Interface mutations in a minibinder against an archaeal PemK/MazF family toxin

The target is an archaeal PemK/MazF family toxin from a type II toxin-antitoxin system. The binding site spans helix, strand and loop segments, where hydrophobic side chains lie among charged residues and accessible backbone groups. The binder is a helical minibinder of 94 residues. All structures and binding outcomes described here are computed predictions, with no experimental measurement behind them.

Target sequence: MKINYKPNGGGPAKRNPPKQWEVWLADAPFGAEGKKRCPVLVGKRGGMSYAVYEIIPSSLRGGQDVVITDLLRCGLEKPSAVRVRSSASIEMNAFVQKMGDLDQADISKCISAMR

Starting binder sequence: SILDRIAKALDKLFEKYMKKLRKLIKEAKKKGNLKIKNMLKRVEKKYKEAVKDEKEKIKKAKSREEKKEAVDIYAIIVNQLRKIVKKLRRILAQ

Backbone model:
């Protein structure tokens, strides 16, 4: 008797990898005591790791911080800014859940602020 | 000044959308939708705090450039509140 086996394409936890300009909930070292589960902006991938940028309340913004104009697209409930000068490197297993992505206008502002 | 006139217009728009948000809170409570009610109340609190902070920055600005930045950010916040109110109204109507 032959068993017609078709492999299941993966478990329910399998997700697309993080992509640049997406907003993810992640365990990142932006907490006062180290790693904290928080929203981050995904930057460039470098091998097995990703650059990520801190997302802060807009009221705490300063100099180079970029206020996000489309919060719904990002999955954020609170007026927020990207702190483009506050970055870290984290690995794929530190990403918890995709929240959304930046609108093109906000991406352009981040690129300008990163120069 | 033109920036003060813009800020006053933003005050009116903010109050308009906050009134709509409060109506949605009452509607969610009547429907027994505690999840949406609690989300709307978090939005109310977060936006009141953010707007209060920007209005203080407008008042304390030491240059036209600082004042313009705070006014521009206030406008962004009010527009985001408008979008959130529209989206949550649709979800609650389902």
């Amino acid at each position: 008797m032959k068993i017609n086996y078709k492999p299941n394409g993966g478990g329910p936890a399998k997700r697309n990898p993080p992509k640049q300009w997406e907003v993810w909930l992640a365990d990142a070292p932006f907490g006062a005591e180290g790693k904290k589960r928080c929203p981050v902006l995904v930057g460039k991938r470098g091998g097995m790791s990703y650059a990520v940028y801190e997302i802060i309340p807009s009221s705490l913004r300063g100099g180079q911080d970029v206020v996000i104009t489309d919060l719904l697209r990002c999955g954020l409930e609170k007026p927020s800014a990207v702190r483009v000068r506050s970055s870290a490197s984290i690995e794929m297993n530190a990403f918890v859940q995709k929240m959304g992505d930046l609108d093109q206008a906000d991406i352009s502002k981040c690129i300008s602020a990163m120069r | 000044s033109i920036l003060d006139r813009i800020a006053k217009a933003l005050d009116k728009l903010f109050e308009k959308y906050m009134k709509k948000l409060r109506k949605l809170i009452k509607e969610a409570k009547k429907k027994g939708n505690l999840k949406i009610k609690n989300m709307l109340k978090r939005v109310e609190k977060k936006y009141k705090e953010a707007v209060k902070d920007e209005k203080e920055k407008i008042k304390k600005a030491k240059s036209r450039e600082e004042k313009k930045e705070a006014v521009d950010i206030y406008a962004i916040i009010v527009n985001q509140l408008r979008k959130i109110v529209k989206k949550l109204r649709r979800i609650l109507a389902q």

In the starting design, binder helix 2 runs past target Glu77, Lys78 and Pro79 toward Ser59 and Arg61. Helix 3 runs back from target Arg61 across Val67, Thr69 and Pro79 to Leu71 and Leu72. Each candidate adds binder mutations to the best design so far and is compared with it.

Candidate 1 carries K46N in helix 2, where the lysine rests against target Lys78. With K46N introduced, predicted affinity rises sharply, and the mutation is carried forward. The asparagine still lies against target Lys78, so the gain plausibly comes from removing a positive charge beside another positive charge.

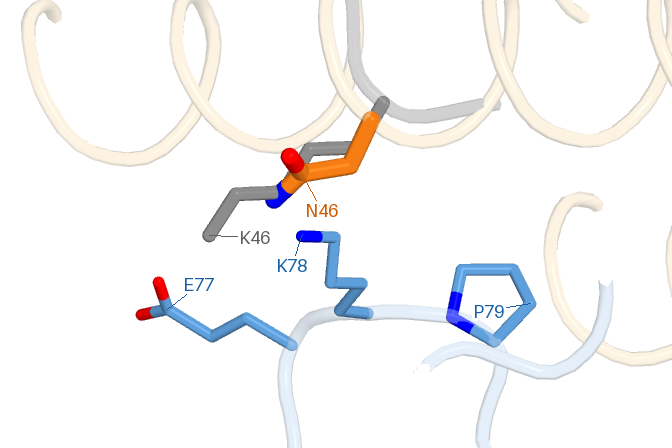
K46N beside target Glu77, Lys78 and Pro79, with the old side chain gray, the new one orange and target residues blue. Only one of the repeated predictions is pictured each time, with dashes for its possible hydrogen bonds; the description keeps to bonds found in a majority of the models.

Candidate 2 combines Y47F in helix 2 with K83N and K87R in helix 3. The tyrosine contacts target Pro79, while binder Lys83 grazes target Leu72 and binder Lys87 leans on it. Predicted affinity goes up, and all three mutations are kept. The new side chains preserve these contacts, the phenylalanine also reaches target Leu71, and binder Asn46 gains a hydrogen bond to the backbone of target Glu77. A ring without a hydroxyl may suit this nonpolar patch, although its contribution is not isolated.

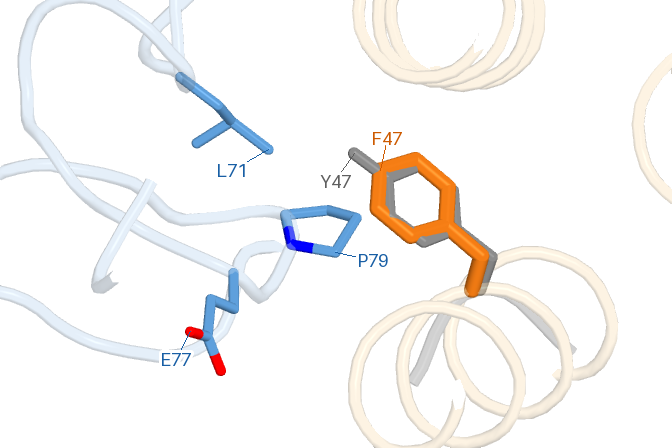
Y47F with target Leu71, Glu77 and Pro79.

Candidate 3 carries D53E, E54I and R90K. In helix 2, binder Asp53 hydrogen-bonds to target Ser59 and binder Glu54 forms a salt bridge with target Arg61; binder Arg90 has no lasting partner. Checked in silico, the set looks neutral and is not kept. The new glutamate retains the hydrogen bond, but the binder shifts and neither its position 54 nor its Glu69 pairs with target Arg61. Added packing against target Ser59, Glu77 and Lys78 may compensate.

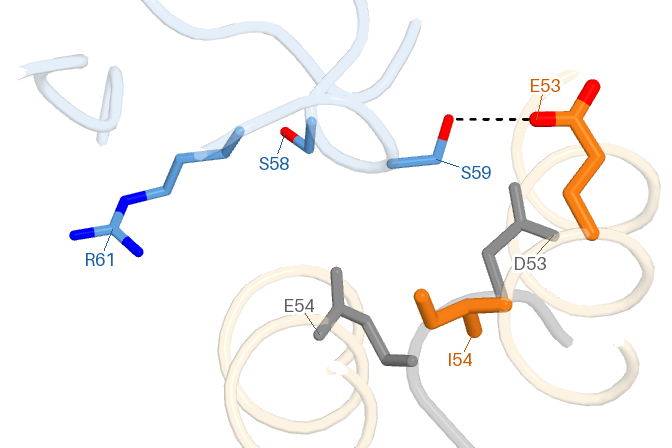
D53E and E54I with target Ser58, Ser59 and Arg61.

Candidate 4 combines K57E in helix 2 with E69Y and I76R in helix 3. The lysine bonds to the backbone of target Ser59, the glutamate pairs with target Arg61, and the isoleucine covers target Val67 and Thr69. The model suggests lower affinity than before, so the set is dropped. In a shifted pose, binder Glu57 and Tyr69 both engage target Arg61, binder Arg76 keeps only target Val67, and binder Asp53 leaves target Ser59. The lost hydrogen bonds, or a charge placed against valine, could be responsible.

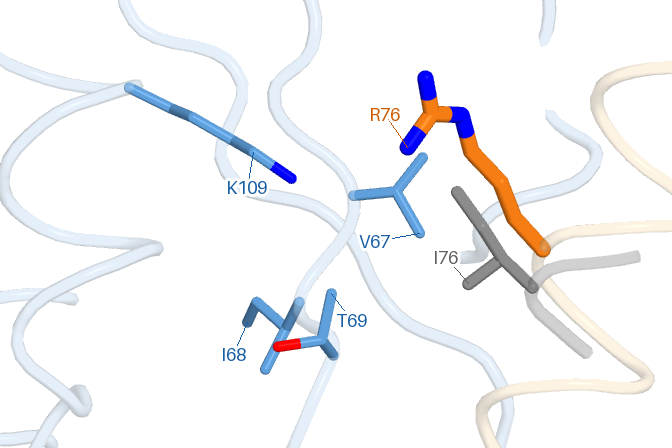
I76R with target Val67, Ile68, Thr69 and Lys109.

Candidate 5 carries E54L, K57G and A70V. The glutamate pairs with target Arg61, the lysine holds target Ser59, and the alanine in helix 3 just brushes target Arg61. After these mutations, the binder is expected to show a large loss in affinity, and none is kept. The pose moves, and none of the new residues makes steady contact. Lost polar contacts and a helix-weakening glycine may outweigh a new salt bridge between binder Arg87 and target Asp70.

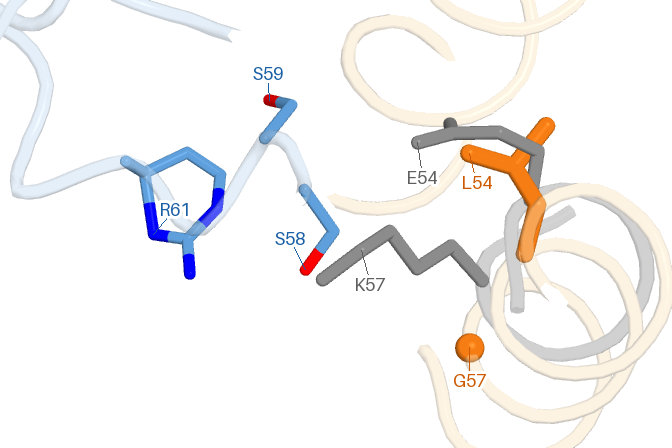
K57G and E54L with target Ser58, Ser59 and Arg61.

Candidate 6 pairs M39V and F47L in helix 2, where the methionine lies against target Glu77 and the phenylalanine against target Leu71 and Pro79. The predicted outcome is a loss of binding, and the pair is set aside. The valine scarcely reaches target Glu77, and the leucine retains only target Pro79. Both smaller side chains probably cover the surface less well.

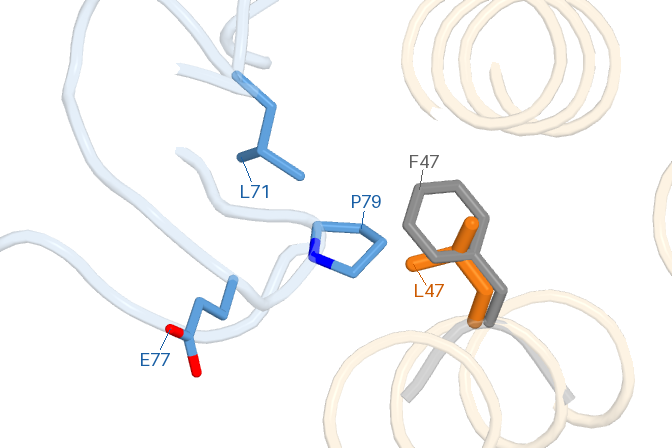
F47L with target Leu71, Glu77 and Pro79.

Candidate 7 carries Q80G in helix 3. The glutamine hydrogen-bonds to the backbone of target Ile68 and Thr69 and rests on target Leu71. With Q80G introduced, computed affinity holds steady, and the glutamine stays. The glycine makes only a glancing contact with target Thr69. The contacts do not explain why removing the side chain costs so little.

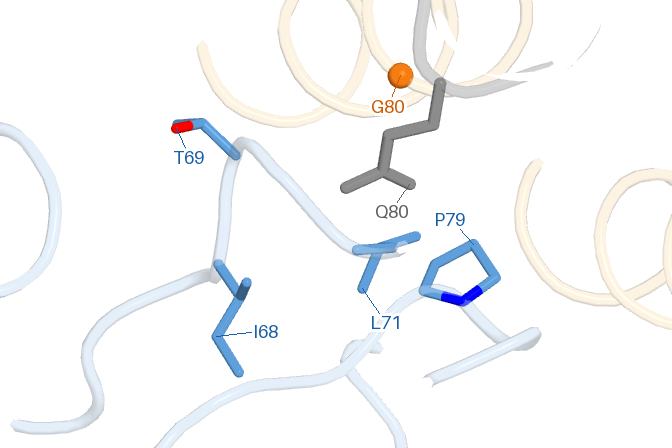
Q80G with target Ile68, Thr69, Leu71 and Pro79.

Candidate 8 combines K57M, I77T and Q80D. The lysine contacts target Ser59, the isoleucine in helix 3 sits on target Pro79, and the glutamine bonds to the backbone of target Ile68 and Thr69. Predicted affinity goes down steeply, and the set is dropped. The methionine meets target Arg61, which loses its salt bridge to binder Glu54, and the threonine remains on target Pro79. The aspartate bonds to the backbone of target Leu71 but lies close to target Asp70. Charge repulsion and a more polar partner for the proline are both plausible costs.

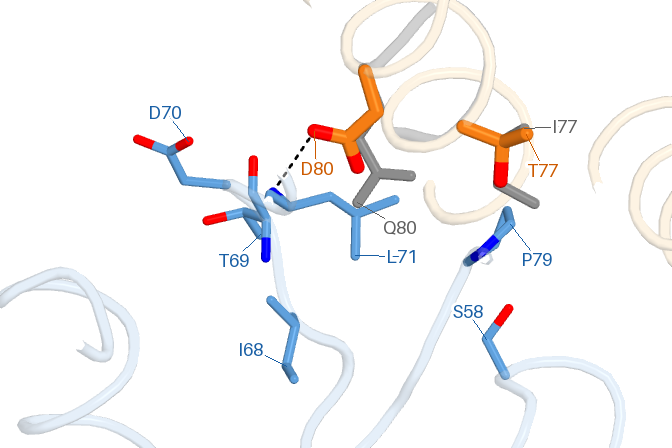
Q80D and I77T with target Ile68, Thr69, Asp70, Leu71 and Pro79.

Candidate 9 carries F47G, I73Y and I76L. The phenylalanine covers target Leu71 and Pro79, binder Ile73 contacts target Arg61 and Val67, and binder Ile76 contacts target Val67 and Thr69. Checked in silico, the set looks like a major downgrade and is not kept. The binder cannot be placed on the target with confidence, so no new contacts can be assigned. Removing the ring while reshaping helix 3's contact surface may disrupt packing on both helices.

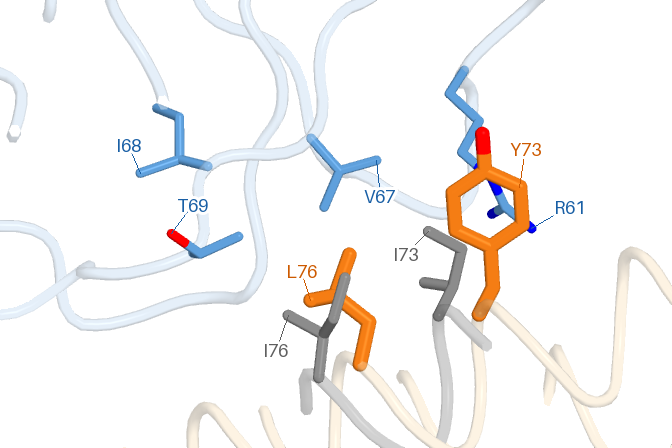
I73Y and I76L with target Arg61, Val67, Ile68 and Thr69.

Candidate 10 carries Q80I, replacing the glutamine that bonds to the backbone of target Ile68 and Thr69. The model suggests that this leaves affinity lower than before, so the glutamine remains. The isoleucine touches target Leu71, but the binder moves and loses its hydrogen bonds to target Ser59. Because glycine is tolerated here, the likelier cause is the poor fit of a branched, nonpolar group beside the target backbone, rather than the absence of the amide.

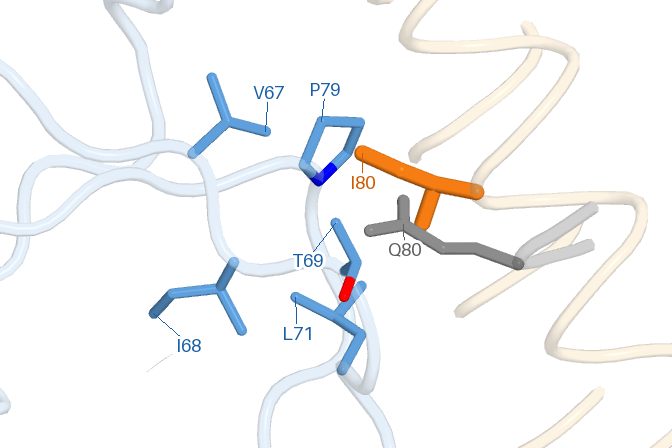
Q80I with target Val67, Ile68, Thr69, Leu71 and Pro79.

Candidate 11 combines N46F, E54I and I76L. The asparagine contacts target Glu77 and Lys78, the glutamate pairs with target Arg61, and binder Ile76 spans target Val67 and Thr69. After these mutations, affinity is expected to match the best design so far, which stays in place. The phenylalanine lies along target Glu77 and Lys78, the new isoleucine skims target Ser59, and the leucine keeps target Val67. In the altered pose, fresh contacts from binder Ile77 and Gln80 to target Ser58 may offset losses at target Ser59 and Arg61.

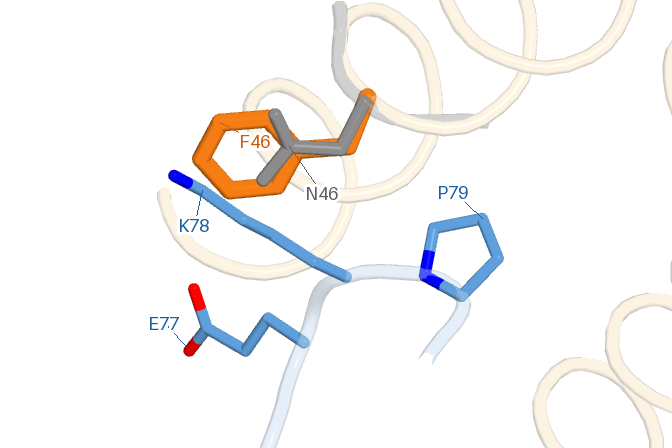
N46F with target Glu77, Lys78 and Pro79.

Candidate 12 pairs I73E and R87K in helix 3. The isoleucine sits against target Arg61 and Val67, and the arginine against target Leu72. The modelled outcome is a loss of binding, and neither mutation is kept. The glutamate forms a salt bridge with target Arg61, as does the lysine with target Asp70. However, the binder shifts, and its Asp53 and Glu54 lose their bonds to the target. Ion pairs may be a poor substitute for hydrophobic cover over target Val67.

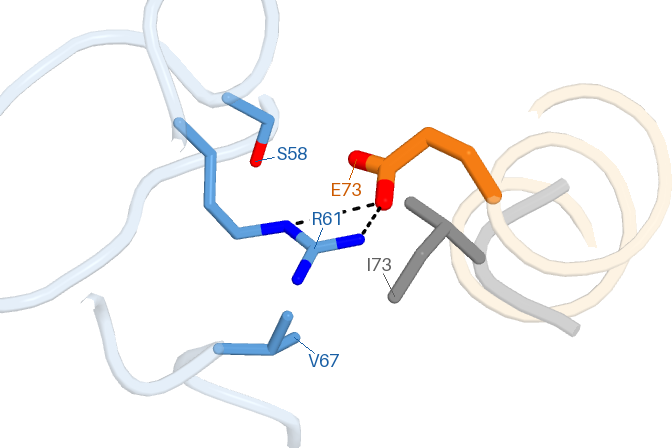
I73E with target Ser58, Arg61 and Val67.

Candidate 13 carries K35E in helix 2, where the lysine has no stable contact with the target. With K35E introduced, predicted affinity is essentially unchanged, and the lysine stays. The glutamate also finds no partner, which probably explains why the charge reversal matters so little.

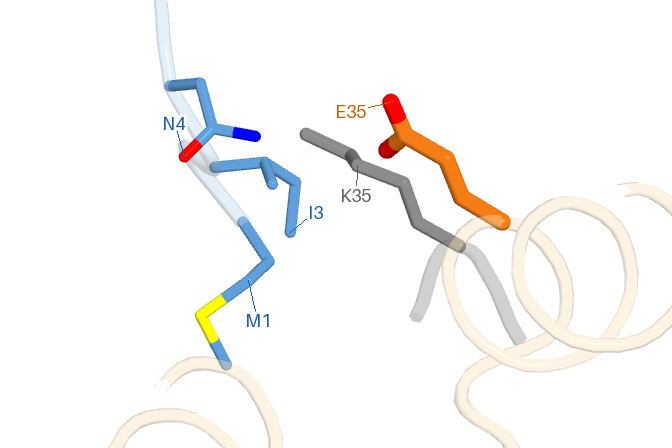
K35E with target Met1, Ile3 and Asn4.

Candidate 14 combines M39W, F47W and I73W. The methionine touches target Glu77, the phenylalanine target Leu71 and Pro79, and the isoleucine target Arg61 and Val67. Predicted affinity goes down, and the set is dropped. The tryptophans keep these partners and each reaches additional ones, but binder Asp53 loses its hydrogen bond to target Ser59 and binder Lys57 comes near the like-charged target Arg61. The bulky rings may enlarge the interface at the expense of its fit.

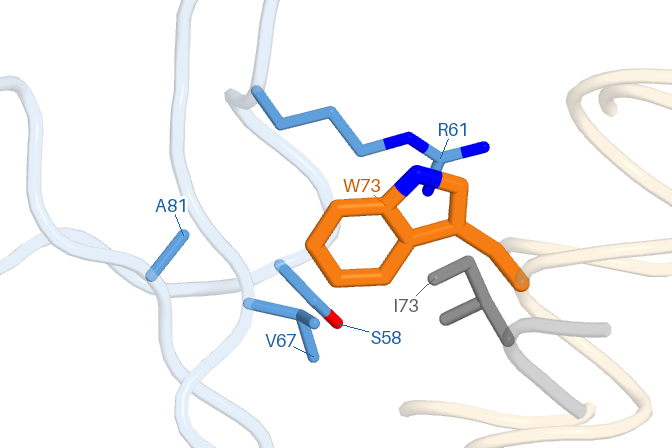
I73W with target Ser58, Arg61, Val67 and Ala81.

Candidate 15 carries D53Q, replacing the aspartate that hydrogen-bonds to target Ser59. Checked in silico, it makes no real difference and is not adopted. The glutamine touches the serine without bonding to it, and binder Ile91 picks up target Ile3. This hydrogen bond appears to be dispensable.

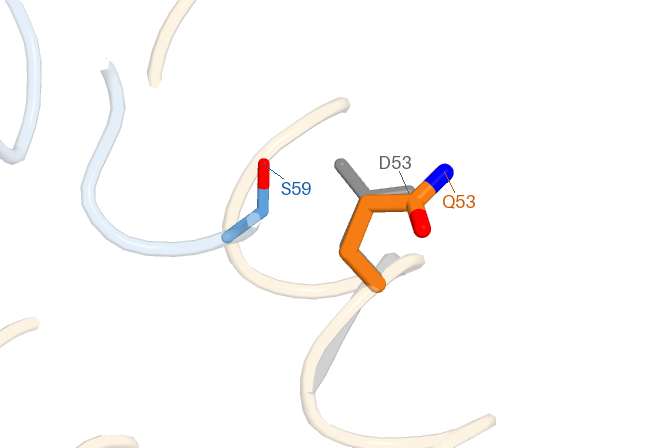
D53Q with target Ser59.

Candidate 16 pairs K35R and D53E. The lysine has no steady partner, while the aspartate bonds to target Ser59. After both mutations, the binder is expected to show about the same affinity, and neither is retained. The arginine only brushes target Tyr5 and Lys6, and the glutamate hardly meets target Ser59. Packing is also lost between binder Lys57 and that serine, and between binder Arg87 and target Leu72, suggesting that these edges of the interface tolerate some loosening.

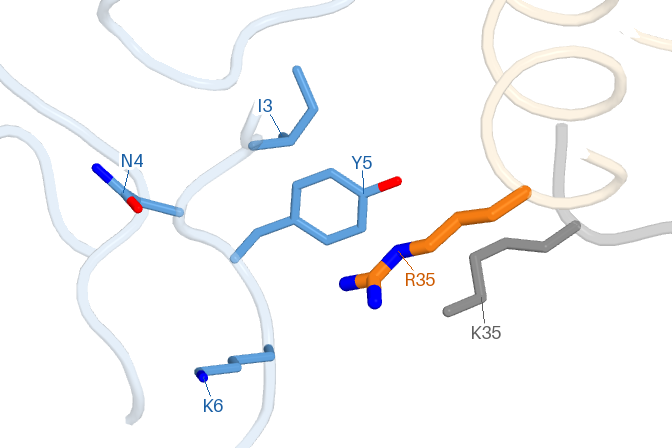
K35R with target Ile3, Asn4, Tyr5 and Lys6.

Candidate 17 pairs E54D and I77V, shortening the glutamate that pairs with target Arg61 and the isoleucine that rests on target Pro79. The predicted outcome is a large loss of binding, and the pair is dropped. The valine still touches the proline, but the aspartate makes no steady contact, and binder Glu69 also loses target Arg61. Candidates 3 and 11 tolerate the loss of binder Glu54, so looser packing on the proline is a reasonable suspect, though an effect specific to aspartate remains possible.

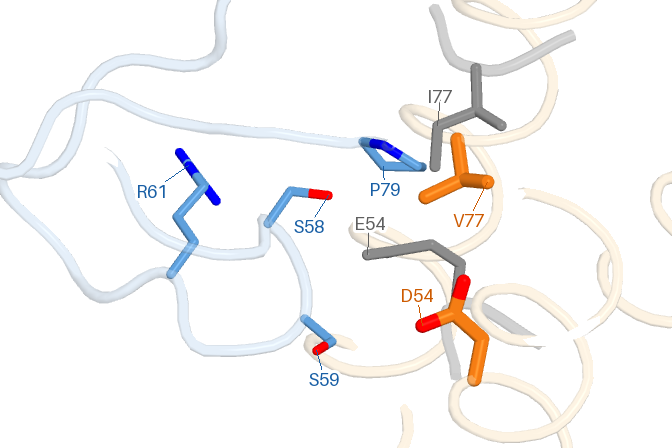
I77V and E54D with target Ser58, Ser59, Arg61 and Pro79.

Candidate 18 pairs M39R and L88A. The methionine lies against target Glu77, while the leucine in helix 3 has no lasting target contact. The predicted outcome is a gain in binding, and both mutations are kept. The arginine preserves the packing on target Glu77, adds a salt bridge to it and hydrogen-bonds to the backbone of target Leu72, which the alanine just grazes. The binder shifts, its Asp53 and Glu54 release target Ser59 and Arg61, and its Arg42, Phe47 and Ile73 gain packing. Charge complementarity is the likely benefit, although the alanine may contribute.

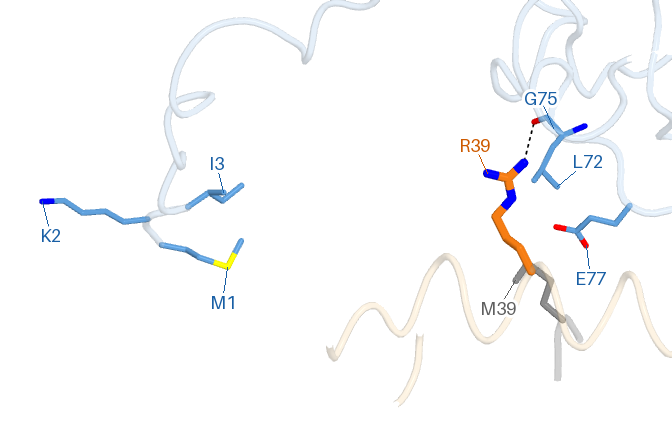
M39R with target Leu72, Gly75, Glu77 and the target's N-terminal residues.

Candidate 18 is the best design overall. It carries M39R, K46N, Y47F, K83N, K87R and L88A, has a confidently modelled interface, and is predicted to bind far better than the starting design.

Final binder sequence: SILDRIAKALDKLFEKYMKKLRKLIKEAKKKGNLKIKNRLKRVEKNFKEAVKDEKEKIKKAKSREEKKEAVDIYAIIVNQLRNIVKRARRILAQ

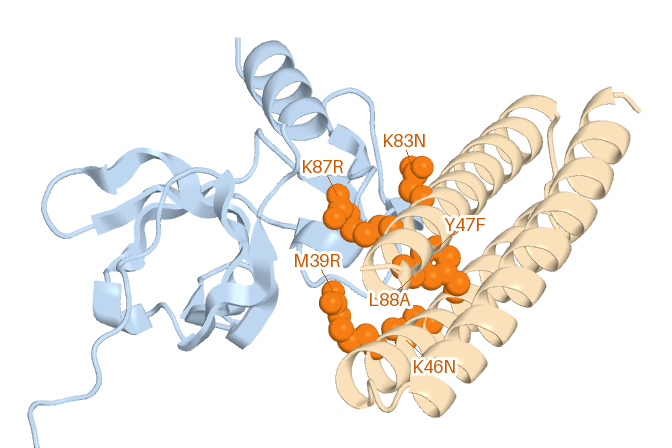
The whole final complex, with the target pale blue, the binder pale orange and side chains that differ from the start as orange spheres.

For this target, the predictions favor a hydrophobic center of moderate bulk. Binder Phe47, Ala50 and Ile77 surround target Pro79, binder Ile84 covers target Leu71 and Leu72, and binder Ile73 and Ile76 face target Ser59, Arg61 and Val67. Beside target Glu77 and Lys78, they favor arginines at binder positions 39 and 42 to pair with the glutamate, and an uncharged residue such as asparagine at position 46 next to the lysine. Binder Gln80 and Asn83 bond to the target backbone, although glycine is tolerated at 80, and binder Arg87 pairs with target Asp70. Binder positions 35 and 53 accept the substitutions tried.

The predictions argue most directly against lysine at binder position 46 and isoleucine at 80. On the less certain evidence of combined mutations, they also disfavor shrinking binder Phe47 or Ile77, replacing binder Lys57, placing an acid at position 73 or 80, and putting a large aromatic residue at 73. Extra contacts or salt bridges do not by themselves raise predicted affinity, and appear most useful when the hydrophobic center is left intact.